Side-chain replacements in a nanobody against ribonuclease 3

A glutamate on a helix of the target, ribonuclease 3 from Acidobacteriota, lay where all three binding loops (CDRs) of the starting nanobody met. Each gain or loss in binding described here was a prediction rather than a measurement, as was every structure.

Target sequence: MSGRQGALGRLEAGLGHRFARPELLEQALRHRSAAHEQKIPSSERLEFLGDAALSHAVAALLFARWPDASEGDLTRARAALVREASLAGLAERLGLAAALELGSGLREGAAPPAVLADALEAVLGALLLDGGWRSLRAAVNRLVSPLLATLDPAQLALEEPKSTLQELAQKQGLPLPVYREVETRGPAHRRVYVYEVEFGGRVLARGEGPSKKAAQQEAARHGLETLEA

Starting nanobody: QVQLQESGGGLVQAGGSLRLSCAASGSISRILGVGWYRQAPGKEREFVAAINRNGRTEYRDSVKGRFTISRDNAKNTVYLQMNSLKPEDTAVYYCAAVSYKVGYLLEYWGQGTQVTVSS

A model of the two together, with the target as the first chain:
Amino acid sequence: MSGRQGALGRLEAGLGHRFARPELLEQALRHRSAAHEQKIPSSERLEFLGDAALSHAVAALLFARWPDASEGDLTRARAALVREASLAGLAERLGLAAALELGSGLREGAAPPAVLADALEAVLGALLLDGGWRSLRAAVNRLVSPLLATLDPAQLALEEPKSTLQELAQKQGLPLPVYREVETRGPAHRRVYVYEVEFGGRVLARGEGPSKKAAQQEAARHGLETLEA
Amino acid sequence: QVQLQESGGGLVQAGGSLRLSCAASGSISRILGVGWYRQAPGKEREFVAAINRNGRTEYRDSVKGRFTISRDNAKNTVYLQMNSLKPEDTAVYYCAAVSYKVGYLLEYWGQGTQVTVSS
């Protein structure tokens, strides 16, 4: 039939789910801009449901995959997987943009990441209603597994070193880490900041960088590496 | 942006070998790992092997002992050495990279390379 009908078929194949109630999928794909123009229900309630369903399914997957990972690692990985940019990428892999029903102001060019991410949540909300929790979890596992195949909880912790060090201090009942500037050198256009991080009442590590924020991150990163040793 | 280019596919007899290459270019410093996936006609895309930034590898059970994933950091290239190939290994093979950007994960996919194993 139409190019959109082909896109719907590819979407169902990518999810591993064929909708028994195609009206749910239609509603999930109807952005509020198009729903307003047509004066019919939008995807927004399905987005609400799908957000919770996605978080659940990702949490369950991570819990099973990384039985030795800390709660902090699991929380960090879940957040990274369900953030707008990550969901927009998954939606693009599904070809979801071609299936969307958008109002006239949005139909030119690439759909914004926010629109793609919301639509994916809505489709998963619709899938939950149509196929239940097992079908939803199967679809989410299918979508997320490529991201997880190369992922290690320790890698993500090192990419967010300040927050990871804070979590570790809290877990051990210690004061929050303290960062102190101990040196600033060089001319303004090549300024180097040096920070120490204090953990558990003693200096744990140093880091330097071209900004105060970068130096603090590097100090925290070195600190985490020291604690792992 | 990350660009991935696969090469090394082709036709091979059962029991033979092929080496696939995945060359990465662009903003590659934040790549956490690279994996190989395959998709046969009428089947779901499936995981084959992965190597992370730390050198840890993971393999699908059906390819363990036959396939080896490796990395050449100087060339920004990941290899999949496929030995003892079987007809069921016939598929389009895709490389995929996962990168981390400010609290979220991005995936990049190559175009795929055909591997055909004849009996």

Residues are numbered sequentially along each chain, not by an antibody scheme. The glutamate, target E159, formed salt bridges with binder R30 and R53 and lay against binder Y100. The wider site mixed leucines and alanines with charged residues, among them target R65, R83, R93 and R142. Each mutant was made from and compared with the current lead, initially the starting nanobody.

1. L106F put an aromatic ring in place of a CDR3 leucine that only grazed target A85. The replacement was predicted to impair binding severely and was dropped. The mutant could not be placed on the target with confidence. So slight an original contact does not explain the loss, though the ring may have disturbed the shape of the loop.

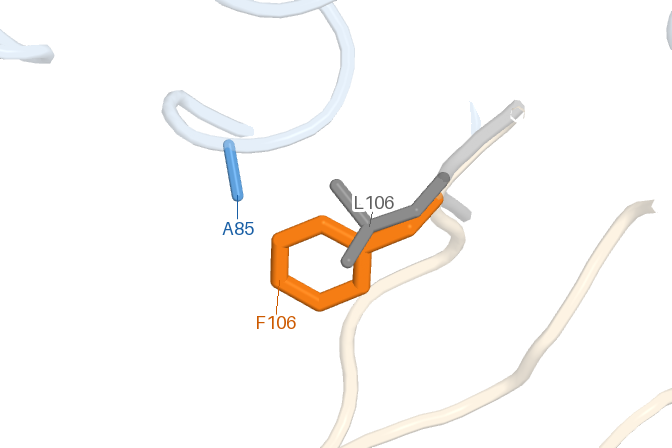
L106F is shown near target A85, with the old side chain gray, the new one orange and the target residue blue. In every panel, a dashed line is a polar contact in that particular model; the discussion ignores those that don't recur across predictions.

2. E58K reversed the charge of a CDR2 glutamate that formed a salt bridge with target R65. Predicted binding hardly changed, and the current lead was kept. The lysine brushed target L148, A149 and L151, while binder R56 lost its hydrogen bond to the L151 backbone. The salt bridge appeared dispensable in this setting.

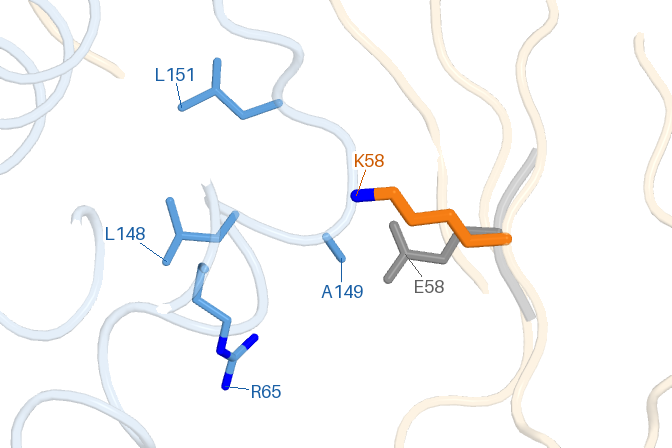
E58K is shown with target R65, L148, A149 and L151.

3. Y100G removed a CDR3 side chain that rested on target L156, E159 and E160 and hydrogen-bonded to E160. By the score, this mutant was far inferior, so tyrosine stayed. No reliable bound arrangement emerged. Glycine probably left that surface uncovered and also made the loop more flexible.

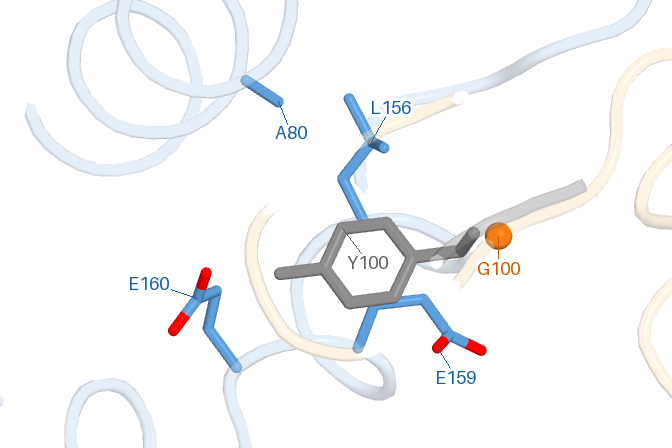
Y100G is shown with target A80, L156, E159 and E160.

4. L32F enlarged a CDR1 residue whose backbone hydrogen-bonded to target Q155. It was predicted to impair binding and was set aside. The complex was too uncertain for new contacts to be assigned. A backbone bond needs no particular side chain, but the bulkier ring may have shifted the loop that presented it.

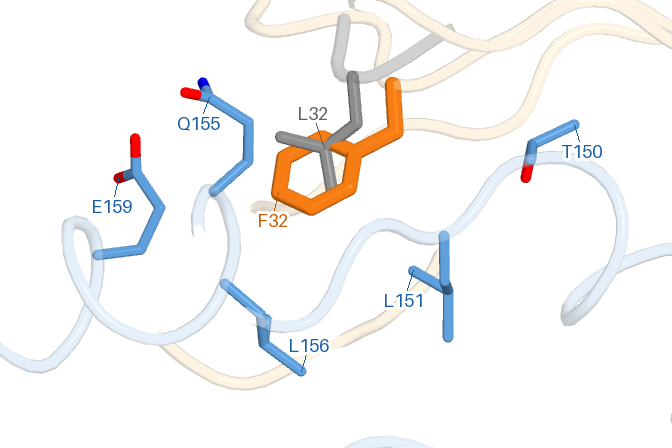
L32F is shown among target T150, L151, Q155, L156 and E159.

5. E107Q neutralized a CDR3 glutamate that lay against target R93 and L147 and formed a salt bridge with R93. The replacement was predicted to improve binding greatly, and the mutant became the current lead. Glutamine stayed against L147. In the binder framework, Y37 now packed against and hydrogen-bonded to R93, and E44 reached target G14, although binder L105 lost its backbone hydrogen bond to target S86. A neutral amide probably cost less to bury beside a leucine, and it may have freed R93 to pair with the tyrosine.

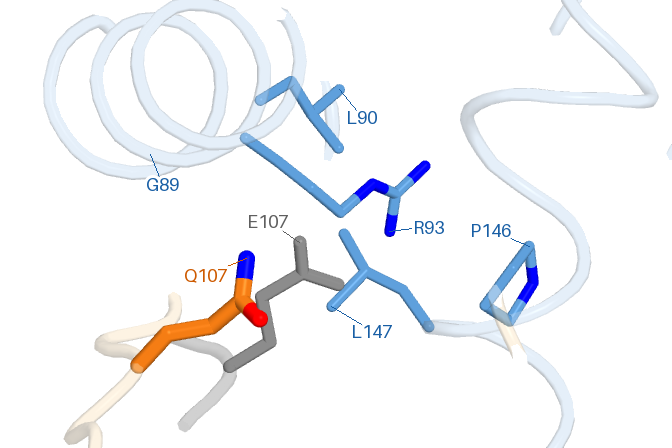
E107Q is shown with target G89, L90, R93, P146 and L147.

6. S99V placed a branched, nonpolar side chain at a CDR3 position that had no lasting contact with the target. The mutant was about level with the current lead by the score and was not adopted. Valine likewise found no partner, which probably accounted for the result. The backbone bond from binder L105 to target S86 returned without evident benefit.

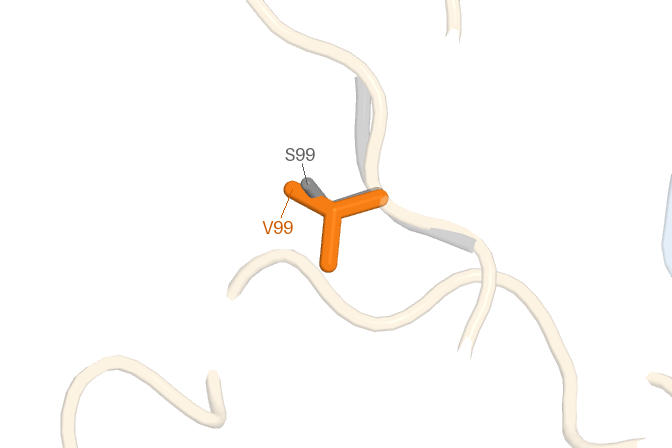
S99V is shown with no target residue near enough to be drawn.

7. V102G stripped the side chain from another CDR3 residue with no consistent target contact. Superior by the score, this mutant became the current lead. The glycine made only glancing contact with target R83 and E160, too little to explain the gain. Its backbone freedom may have helped the loop turn beside the target.

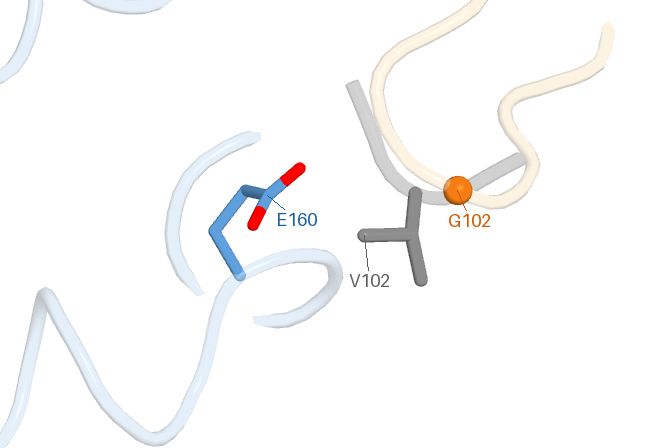
V102G is shown near target E160.

8. Y104D exchanged a CDR3 tyrosine, which leaned on target R83 and A85, for a short acidic residue. The change was predicted to improve binding and joined E107Q and V102G in the current lead. Aspartate kept the contact with A85 and formed a salt bridge with R83. An opposite charge apparently suited this loop arginine better than an aromatic ring did.

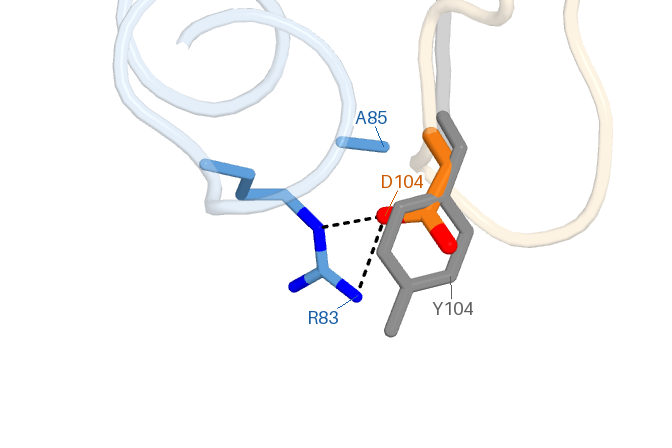
Y104D is shown with target R83 and A85.

9. R53L replaced a CDR2 arginine that formed a salt bridge with target E159 and both touched and hydrogen-bonded to target Q155. Predicted binding was essentially unchanged, and arginine was retained. Leucine preserved only the packing against Q155. The polar bonds may have contributed little beyond what water could supply.

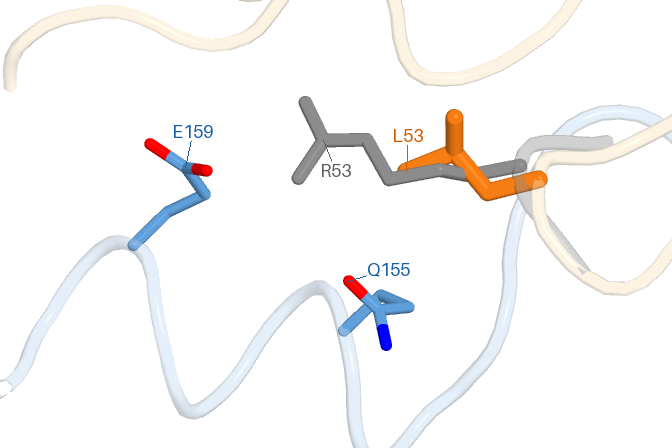
R53L is shown with target Q155 and E159.

10. R53G removed that same side chain altogether, along with its links to target Q155 and E159. The score again showed little difference, and the current lead stood. Glycine merely skimmed target T150 and Q155, while binder N52 gained packing against target L151. Together with the leucine mutant, this suggested that the arginine was well connected but not essential.

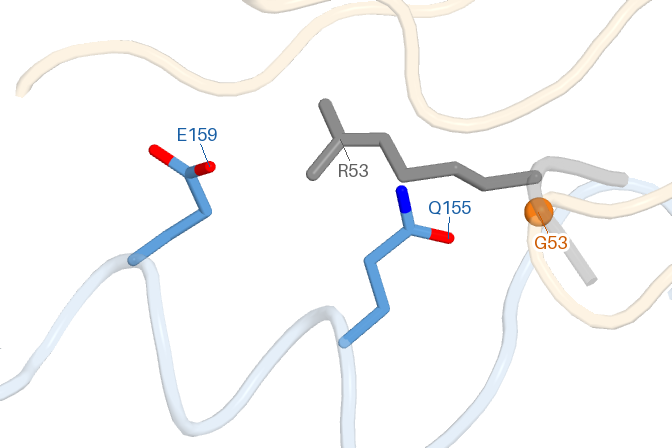
R53G is shown beside target Q155 and E159.

11. Y100K substituted lysine for the CDR3 tyrosine that covered target L156, E159 and E160 and hydrogen-bonded to E160. It was predicted to impair binding sharply and was rejected. Lysine still lay against L156 and E159 but lost the contacts with E160 and formed no salt bridge. Binder N54 also lost its packing on target D152, and binder R56 came near the like charge of target R65. As with glycine, the likely deficit was the broad ring and its hydroxyl, for which a positive charge was no substitute even beside glutamates.

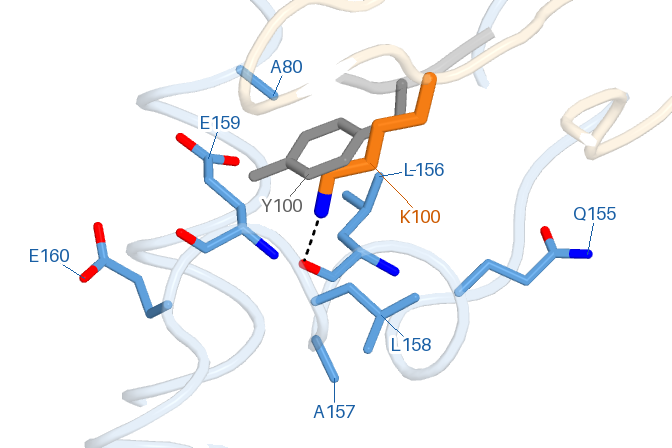
Y100K is shown with target A80 and the stretch from Q155 to E160.

12. L105W enlarged a CDR3 leucine nestled against target A80, L81 and L151. The mutant was far inferior by the score, and leucine was kept. Tryptophan reached target A77, L81, L148, L151 and L156, and hydrogen bonds appeared from binder R56 to the L151 backbone and from the binder G103 backbone to target E160. However, binder Y37 parted from target R93, and binder E44 from target G14. The large ring may have fitted only by displacing the nanobody elsewhere.

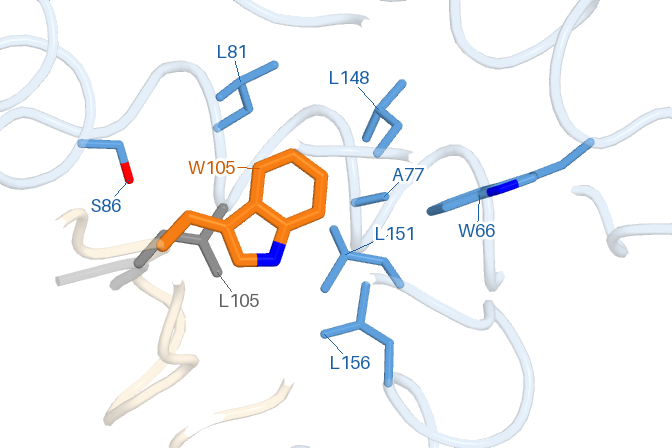
L105W is shown among target residues including A77, L81, L148, L151 and L156.

13. L105N replaced the same leucine, on target A80, L81 and L151, with a polar residue of similar size. This too was predicted to impair binding greatly and was discarded. No dependable model of the complex resulted. An amide would probably have shed water in this nonpolar patch without finding good hydrogen-bond partners.

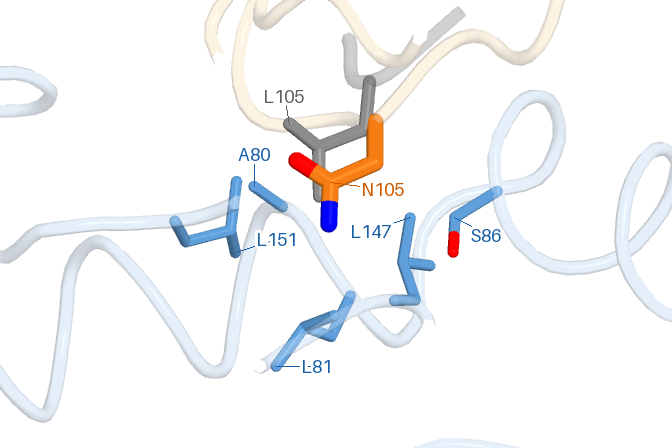
L105N is laid onto the earlier design's pose, with target A80, L81, S86, L147 and L151.

14. V98E introduced a charge where a CDR3 valine sat against target L147 and T150. By the score the mutant was inferior, and it was not carried forward. Glutamate kept both contacts and hydrogen-bonded to T150, but its surroundings shifted. Binder L32 and N52 lost contacts with target L151. Target A149 exchanged binder A50 for F47 and R56, and R56 approached the like charge of target R65. The cost of burying a longer, charged side chain probably outweighed the new bonds.

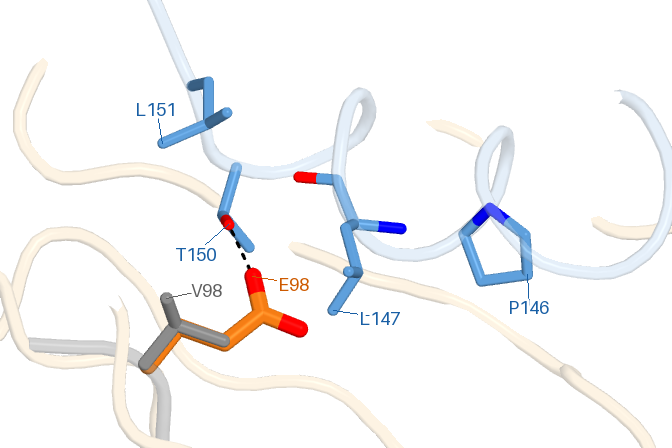
V98E is shown with target P146, L147, T150 and L151.

15. G102W put the largest side chain on a CDR3 glycine that lightly touched target R83. Predicted binding remained about the same, so glycine stayed. Tryptophan made only marginal contact with target R83, E160, A214 and Q217, suggesting that it had open space around it. Its tolerance also argued against flexibility alone as the reason for the earlier gain. Removing valine, which branches next to the backbone, may have mattered more.

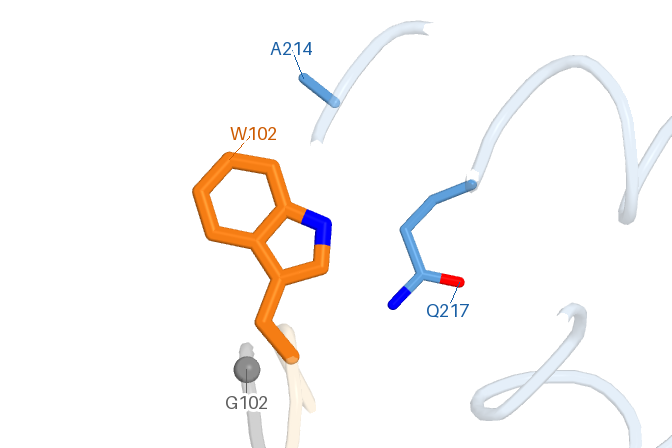
G102W is shown near target A214 and Q217.

16. E58N shortened and neutralized the CDR2 glutamate that paired with target R65 and, in the current lead, also rested on target A149. The replacement was predicted to impair binding severely and was not kept. Asparagine hydrogen-bonded to the A149 backbone. Binder Y37 switched from target R93 to the backbone of target P146, and binder E44 left target G14, although binder L32 and F47 gained contacts. Loss of the salt bridge was not a sufficient explanation, since lysine had been tolerated here in the starting nanobody. Asparagine may instead have undone the framework arrangement that arrived with E107Q.

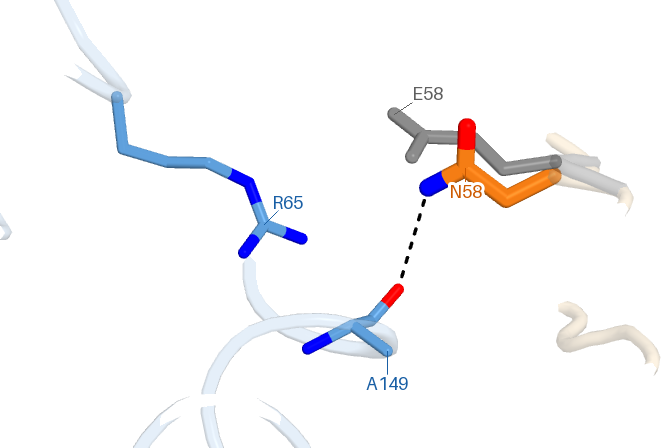
E58N is shown with target R65 and A149, with the old binder laid onto the new pose.

The best design overall was mutant 8, which carried E107Q, V102G and Y104D. Its interface was modelled with confidence, and it was predicted to bind far better than the starting nanobody.

Final nanobody: QVQLQESGGGLVQAGGSLRLSCAASGSISRILGVGWYRQAPGKEREFVAAINRNGRTEYRDSVKGRFTISRDNAKNTVYLQMNSLKPEDTAVYYCAAVSYKGGDLLQYWGQGTQVTVSS

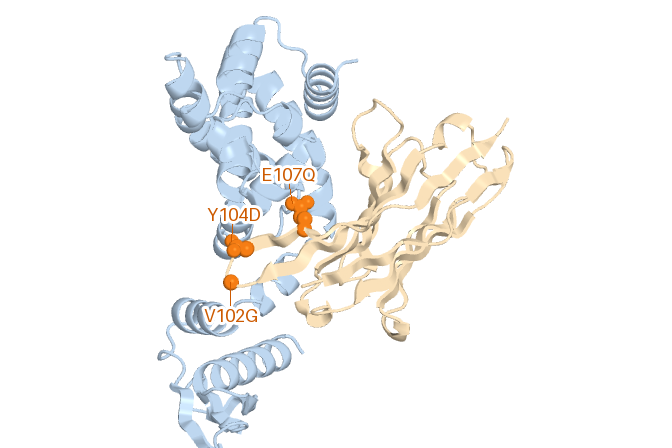
The whole final complex is shown with the target pale blue, the binder pale orange and the side chains that differ from the start as orange spheres.

For this target, the predictions favored an interface carried chiefly by CDR3. They called for tyrosine at binder position 100 against target L156, E159 and E160, and for a medium-sized nonpolar leucine at 105 against target A80, L81 and L151. Beside target L147 they preferred uncharged residues, valine at 98 and glutamine at 107, with binder Y37 engaging target R93. An acid was favored at binder position 104, facing target R83, and glutamate remained a safe choice at 58, facing target R65. Binder positions 53 and 99 tolerated the replacements tried, and 102 accepted glycine or tryptophan, with valine less suitable.

The predictions weighed against larger aromatic residues at binder positions 32, 105 and 106, loss of the tyrosine at 100, asparagine at 58 or 105, and acids at 98 or 107. Side chains that matched the local size and polarity generally counted for more than an added salt bridge or hydrogen bond alone.